Engineer: The target is an OmpA family protein from Aquisalimonas sp. 2447, possibly a single domain of it, and the binder is a nanobody.

Target sequence: MPPHEPLLGKLARALEAVEGRIVVAGHTDSQAIRTTRFPSNWHLSLERANSVARQLDERASLSGRLLPEGRGATEPVAGNDTAEGRARNRRVTIEIRTQ

Starting binder: EVQLVESGGGLVQAGGFLRLSCELRGSTFSNDVVAWFRQAPGKEREFVAGMIGDNIHFEFVKGRFTISRDNAKSTVYLQMSSLKPEDTAIYFCARGLRIELPPSASDFSYWGRGTQVTVSS

Backbone model:
């Protein structure tokens, strides 16, 4: 995972020019999590989304359009039975929702 | 229905240039994500550059590749410069509704067949 400041900054500034809501969705693997800080996979996934949304908002004027969402383990992109697949499922996605 | 057709690949010497084209057939651009990925032998597809709408572009290969579009031709381009042998791969155009951070092939629903780029020393 090679995210770095230039890529995130370019994305944030480009999102200023796009109309609509910017959905920032967090995702987890299927392993159940229950901690004091993150009582469920949904809570963890939402915190991932919030973290990315804050970083985007720091780099561009996007407030009011960012919609962080937690998706828990409900949208896997790889199998959860391997460490590699679980790592792929622990991700954040961005999509534009026009209304 | 969306159809993606890549062209422009070929054999080029190191330090050279290529422009890859991805024609988007069947619909116009909107807020969809269009991206270029590449796959070298024995490796997984990796993100090269992506574009959301008309304005958003970002790249993985530092400073050497630029994504752009021509709305009149419904075509997205990958301008490749200062090519190196390690850029040798099949290059794929992809379209989806979202982008991962970091970008990944897993969220793209439509793919072209790919175009081979071979960079010789």
């Amino acid at each position: 995972m090679p995210p770095h400041e230039p890529l995130l900054g370019k994305l944030a500034r480009a999102l200023e020019a796009v109309e609509g809501r910017i959905v920032v969705a967090g995702h987890t693997d299927s392993q159940a999590i229950r901690t004091t800080r993150f009582p469920s996979n949904w809570h963890l996934s939402l915190e991932r989304a919030n973290s990315v949304a804050r970083q985007l908002d720091e780099r561009a004027s996007l407030s009011g359009r960012l919609l962080p969402e937690g998706r828990g383990a409900t949208e896997p992109v790889a199998g959860n039975d391997t460490a590699e697949g679980r790592a792929r499922n622990r991700r954040v996605t961005i999509e534009i929702r026009t209304q | 229905e969306v159809q993606l057709v890549e062209s422009g690949g070929g054999l080029v010497q190191a330090g050279g240039f290529l422009r890859l084209s991805c024609e988007l057939r069947g619909s116009t651009f909107s807020n969809d994500v269009v991206a270029w990925f590449r796959q070298a032998p024995g490796k997984e597809r990796e993100f090269v550059a992506g574009m959301i709408g008309d304005n958003i572009h970002f790249e993985f290969v530092k400073g050497r590749f630029t994504i752009s579009r021509d709305n009149a031709k419904s075509t997205v381009y990958l301008q490749m410069s200062s090519l190196k042998p390690e850029d040798t791969a099949i290059y794929f155009c992809a379209r989806g509704l979202r982008i991962e951070l970091p970008p990944s092939a897993s969220d793209f629903s439509y793919w072209g067949r790919g175009t081979q780029v071979t960079v010789s020393s």

Which site are we discussing?

Analyst: A surface spanning the target's helix around L7 to A17, its strand from R91 to I96, and nearby residues such as V77 and R88. Every structure and outcome here is computed, and nothing comes from measurement. Numbering is sequential along each chain and follows no antibody scheme.

Engineer: Does P to L at binder position 102 leave predicted binding unchanged?

Analyst: No, predicted binding goes down. Neither the starting design nor this CDR3 variant has a reliable pose, so contacts cannot explain why. The start remains the parent sequence, the best design so far, on which the next step builds.

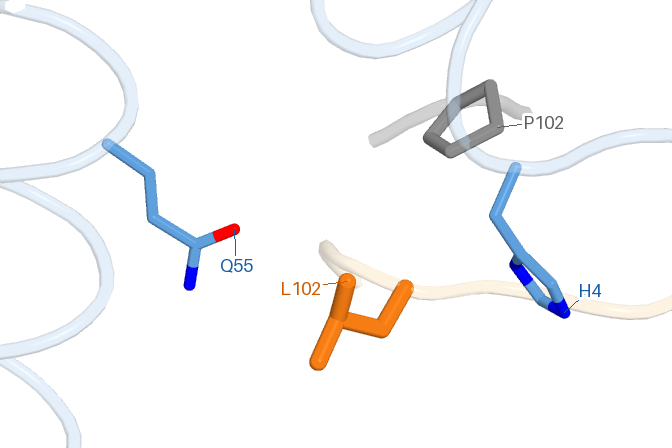
P to L at position 102 near target H4 and Q55, with the old binder laid onto the new pose, the old side chain gray, the new orange and target residues blue. The close-ups each come from a single predicted structure, whose polar contacts are dashed; the text counts only contacts that most of the models share.

Engineer: What would you expect from N to M at position 31 with L to V at position 97?

Analyst: Expect weaker binding. With these CDR1 and CDR3 substitutions the binder's placement stays uncertain, and neither is kept.

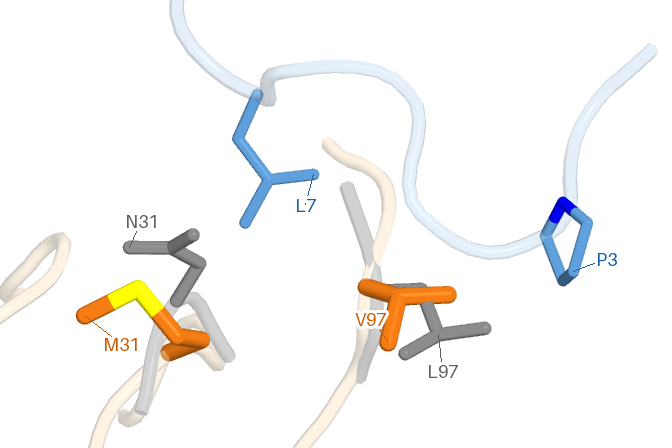
N to M at position 31 and L to V at position 97, with target P3 and L7 and the old binder laid onto the new pose.

Engineer: Should I expect E to L at position 100 with P to T at position 102 to boost binding?

Analyst: No, expect a decline. CDR3 gives up a charge and a rigid proline, but there is no dependable interface to interpret. The parent sequence stands.

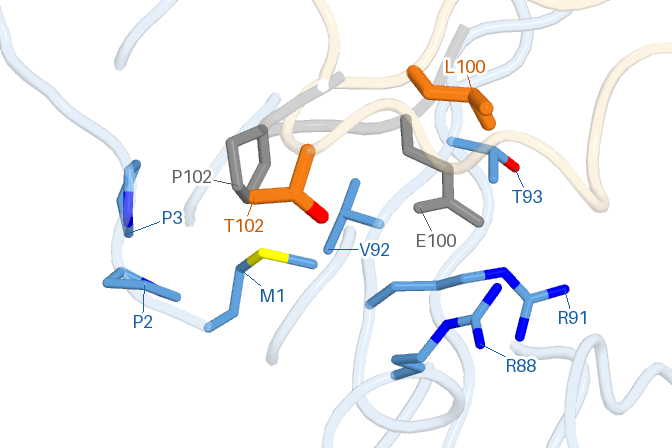
E to L at position 100 and P to T at position 102, with target M1 to P3, R88 and R91 to T93.

Engineer: Is predicted binding better or worse after I to M at position 56 and P to F at position 102?

Analyst: Worse, apparently, so this CDR2 and CDR3 pair is dropped. The pose is still unresolved. Every design replacing P102 has fared worse, though only the leucine appears alone.

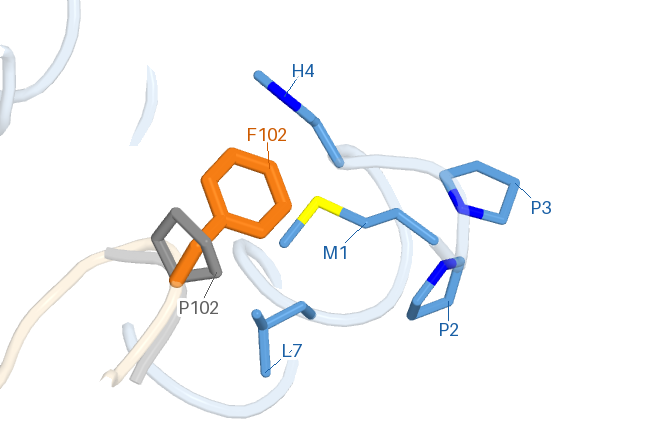
P to F at position 102, with target M1 to H4 and L7.

Engineer: Does D to T at position 107 reduce the predicted affinity?

Analyst: No, it raises predicted affinity greatly. The binder now takes a defined pose, with T107 in CDR3 just grazing target T93. So light a contact suggests that removing the aspartate matters more than anything threonine adds. T107 enters the parent sequence.

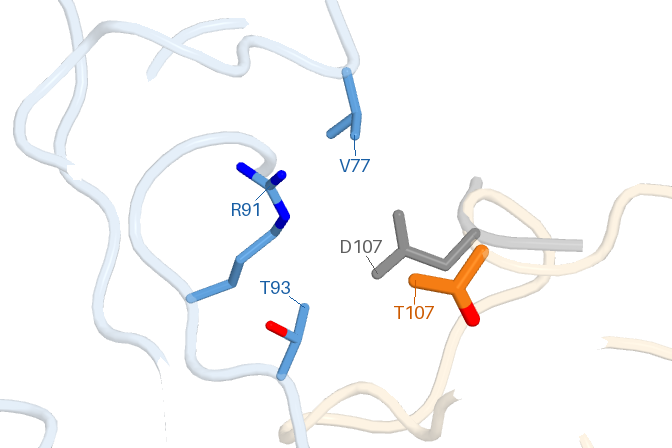
D to T at position 107, with target V77, R91 and T93.

Engineer: Does N to Y at position 31 leave modelled binding unchanged?

Analyst: Yes, about unchanged in the prediction. Binder N31 hydrogen-bonds to the backbone of target E19 and rests against target I96. Tyrosine trades that bond for packing against target V18. Elsewhere, binder I99 gains contact with target L11, while binder I52 and F58 lose target V18 and L11 respectively. These exchanges may cancel, and N31 stays.

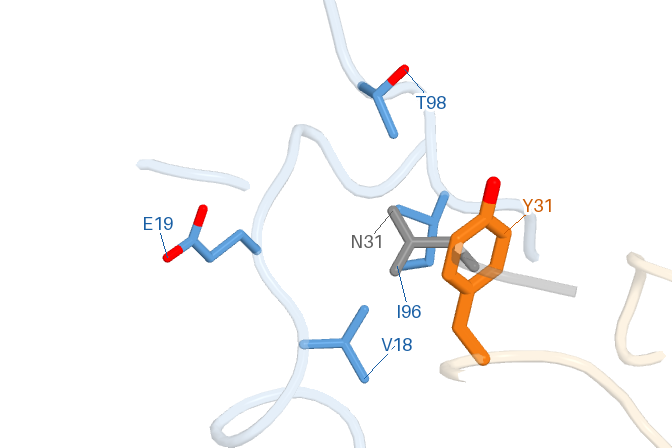
N to Y at position 31, with target V18, E19, I96 and T98.

Engineer: What would you expect from S to D at position 30 with R to N at position 98?

Analyst: Expect much weaker binding. In the parent sequence, S30 in CDR1 only brushes target T98, whereas R98 in CDR3 forms a salt bridge with target E75 and lies against target T93 and E95. The variant has no reliable pose and is dropped. Losing a positive charge beside two glutamates is a plausible cause, but this step cannot separate the substitutions.

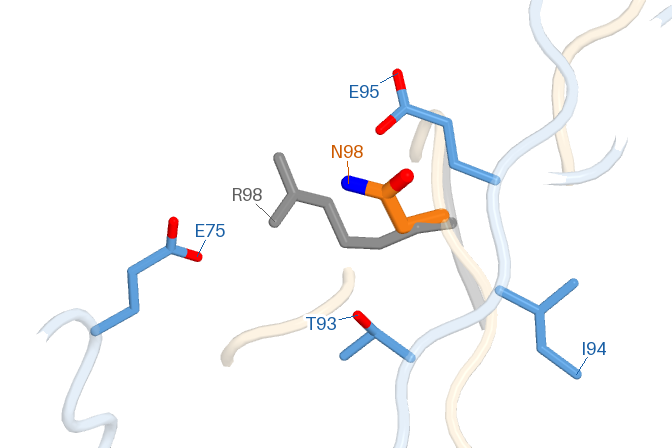
R to N at position 98, laid onto the earlier pose, with target E75 and T93 to E95.

Engineer: Should I expect a boost from F to Q at position 58 with R to W at position 98?

Analyst: No, expect a steep decline. Binder F58, in CDR2, sits against L7, K10 and L11 of the target helix. Glutamine puts a polar group by that largely greasy patch, and tryptophan cannot replace the arginine's salt bridge. Either could explain why the pose becomes uncertain, and neither is kept.

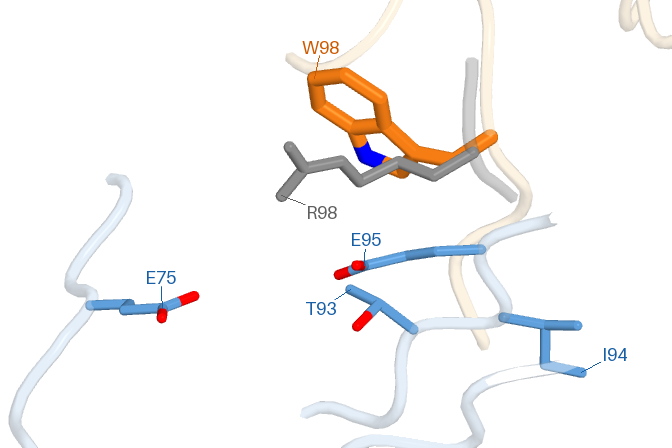
R to W at position 98, with target E75 and T93 to E95.

Engineer: Is predicted binding better or worse after L to E at position 101 and S to D at position 106?

Analyst: Far worse, by the prediction. Binder L101 nestles against target L7, L11 and I94 and makes a backbone hydrogen bond with target V92, while binder S106 touches target V77. A carboxylate among those hydrophobic side chains would probably be costly, though both CDR3 residues change together. The variant cannot be placed reliably, and the parent sequence stands.

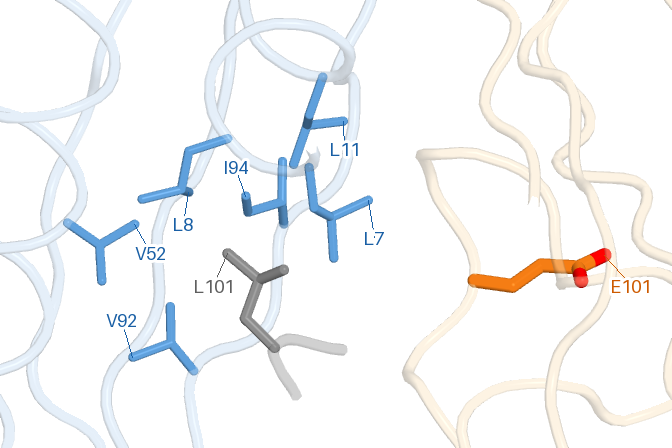
L to E at position 101, laid onto the earlier pose, with target L7, L11, V92 and I94.

Engineer: Does N to T at position 31 with I to L at position 99 reduce predicted affinity?

Analyst: Yes, predicted affinity falls sharply. In the parent sequence, N31 bonds to the backbone of target E19, and I99 pairs backbone to backbone with target I94. The variant has no settled pose. Beta-branched isoleucine favors a strand shape more than leucine does, which may matter here, but the change at 31 could also contribute. Both are discarded.

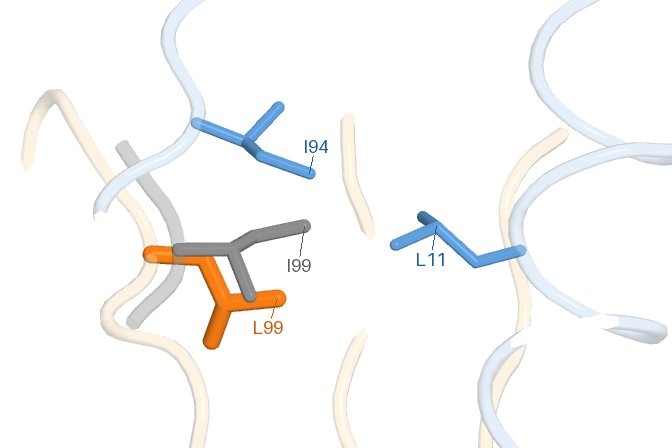
I to L at position 99, with target L11 and I94.

Engineer: Does R to W at position 98, alone, leave computed binding unchanged?

Analyst: No, computed binding goes far down. This substitution is enough by itself to unsettle the pose. Tryptophan offers bulk but no charge for target E75, so I infer that this acidic patch prefers a long, positive side chain. R98 stays.

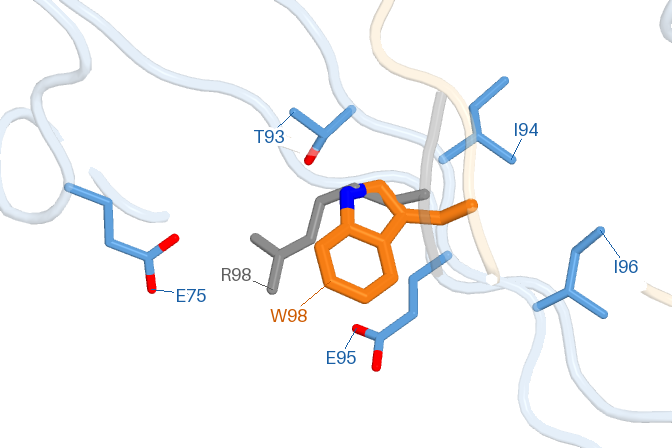
R to W at position 98, with target E75 and T93 to I96.

Engineer: What would you expect from H to A at position 57 with E to D at position 59?

Analyst: Expect stronger binding, probably. In CDR2, H57 has no consistent target contact, while alanine lightly touches target K10. Binder residue 59 keeps its salt bridge to that lysine with a shorter side chain. Smaller residues may let the loop sit more comfortably against the helix, but neither earns the credit alone. Both join the parent sequence.

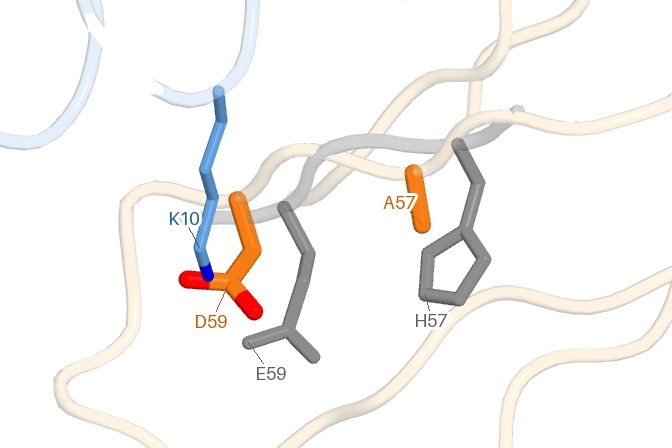
H to A at position 57 and E to D at position 59, with target K10.

Engineer: Should I expect E to A at position 100 with S to D at position 106 to boost binding?

Analyst: Yes, a boost is predicted. Binder E100 has a salt bridge with target R91 and leans on target T93, whereas alanine only skims target V92 and T93. However, binder D106 keeps the contact with target V77 and adds a salt bridge to target R88, and binder R98 gains one with target E95. The new pairings may outweigh the lost one, and both substitutions are carried forward. Since D106 is tolerated here, E101 looks the likelier cause of the earlier drop.

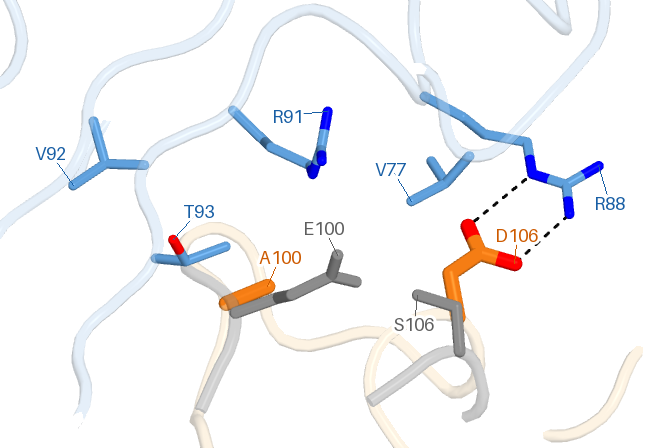
E to A at position 100 and S to D at position 106, with target V77, R88 and R91 to T93.

Engineer: Is predicted binding better or worse after D to E at position 59 and T to S at position 107?

Analyst: Neither, expect it to be similar. Either acid reaches target K10, and serine loses only the faint touch on target T93. That fits the idea that position 107 mainly benefits from not being aspartate. The parent sequence is unchanged.

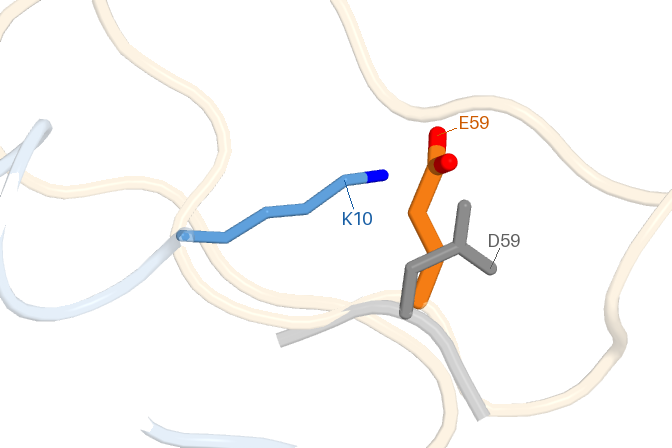
D to E at position 59, with target K10.

Engineer: Does N to Y at position 31 with D to E at position 59 reduce predicted affinity?

Analyst: No, it leaves predicted affinity about as is. Binder N31 now only rests against target I96. Tyrosine adds contact with target V18 and a hydrogen bond to the I96 backbone, while binder E59 keeps the bridge to target K10. The extra contacts bring no evident gain, so neither substitution is adopted.

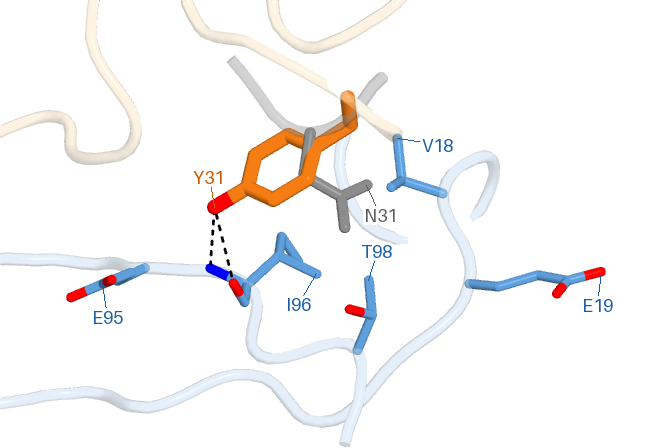
N to Y at position 31, with target V18, E19, E95, I96 and T98.

Engineer: Does R to F at position 98 with L to D at position 101 leave modelled binding unchanged?

Analyst: No, modelled binding drops steeply. Phenylalanine cannot keep the salt bridge with target E95, and aspartate puts a charge where leucine meets target L11. Both look chemically mismatched, though their shares are unknown. No trustworthy pose remains, and the pair is dropped.

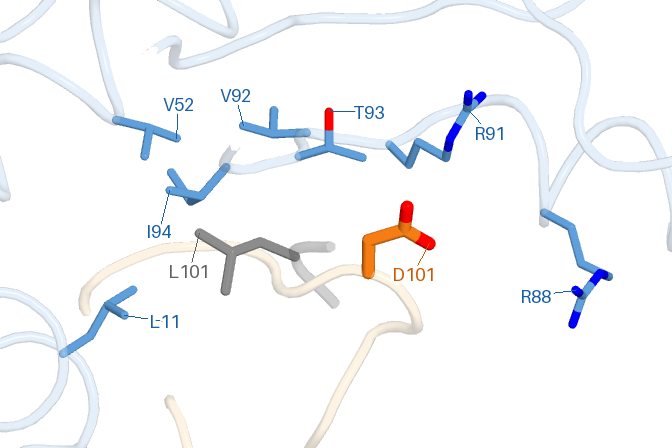
L to D at position 101, with target L11, V52, R88 and R91 to I94.

Engineer: What would you expect from F to L at position 58 with L to Y at position 101?

Analyst: Expect weaker binding, likely. Binder F58 contacts target L11, and leucine there reaches target L7 and K10 as well. Binder Y101 keeps the backbone bond with target V92 but lies against target L8 and V52 instead of L11. The larger ring may fit less well, although this step does not isolate it. F58 and L101 stay.

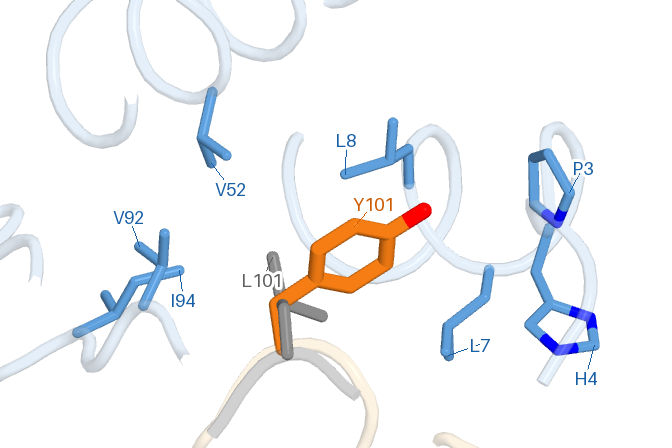
L to Y at position 101, with target L7, L8, V52, V92 and I94.

Engineer: Should I expect D to F at position 106 to boost binding?

Analyst: No, expect a decline. Phenylalanine still meets target V77 but loses the salt bridge with target R88. Binder framework residue E44 pairs with that arginine instead, apparently without making up the loss. This suggests an acid is useful at 106, and D106 stays.

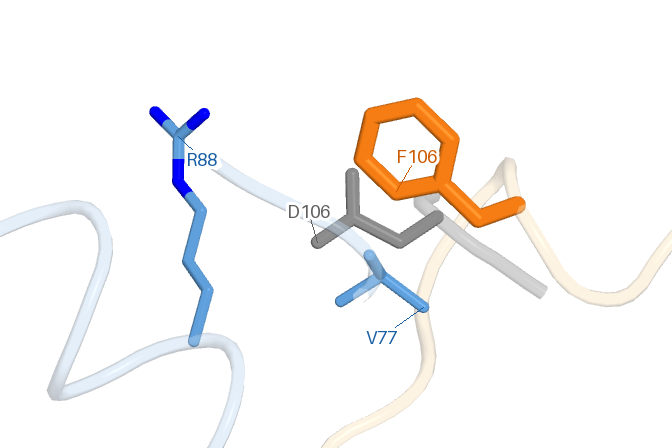
D to F at position 106, with target V77 and R88.

Engineer: Does L to K at position 101 reduce predicted affinity?

Analyst: Yes, the predicted reduction is large. Leucine sits against target L11 with its backbone bonded to target V92, and with lysine the pose becomes uncertain. Designs with either charge here fare badly, which points to a need for hydrophobic packing. L101 stays.

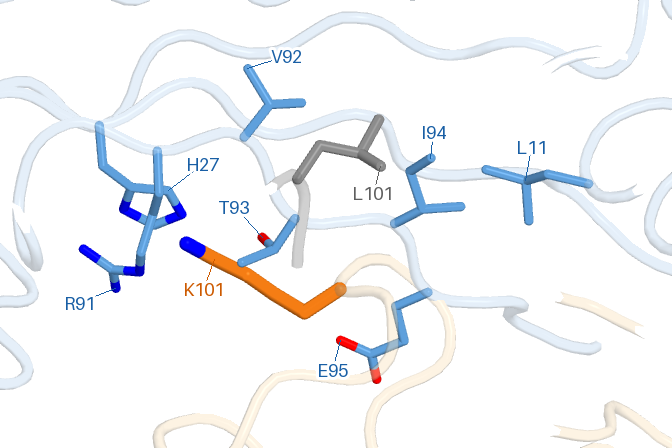
L to K at position 101, laid onto the earlier pose, with target L11, H27 and R91 to E95.

Engineer: Which design comes out best overall?

Analyst: The one carrying A57, D59, A100, D106 and T107. It has a confidently modelled interface and is predicted to bind far better than the start.

Final binder: EVQLVESGGGLVQAGGFLRLSCELRGSTFSNDVVAWFRQAPGKEREFVAGMIGDNIAFDFVKGRFTISRDNAKSTVYLQMSSLKPEDTAIYFCARGLRIALPPSADTFSYWGRGTQVTVSS

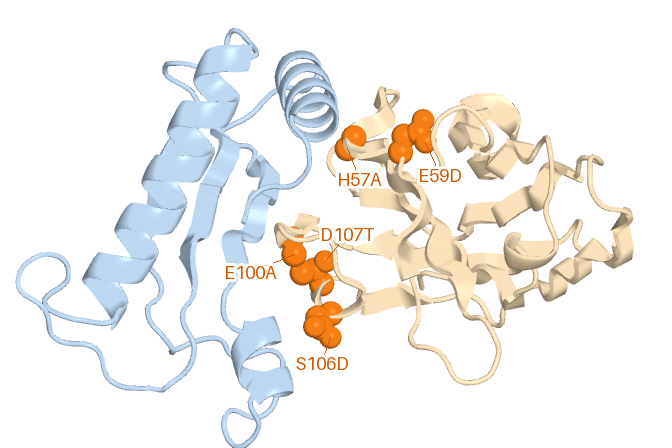
The whole final complex, with the target pale blue, the binder pale orange and side chains that differ from the start as orange spheres.

Engineer: What does this target want from a binder?

Analyst: The predictions favor a CDR3 that pairs with the target's strand, joining binder I99 and L101 to target I94 and V92 through their backbones. They favor leucine at 101 against target L11, arginine at 98 by target E95, and aspartate at 106 by target R88. Position 107 suits a small, neutral threonine or serine, and alanine is accommodated at 100.

Along the target's helix, the favored design lays binder I52, N55, A57, F58 and F60 over a hydrophobic stretch from target L7 to V18, with either acid at 59 pairing with target K10. Binder position 31 accepts asparagine or tyrosine.

The predictions argue against a charge at 101, losing the arginine at 98, phenylalanine at 106 and aspartate at 107. More tentatively, they also favor leaving binder I99 and P102 alone.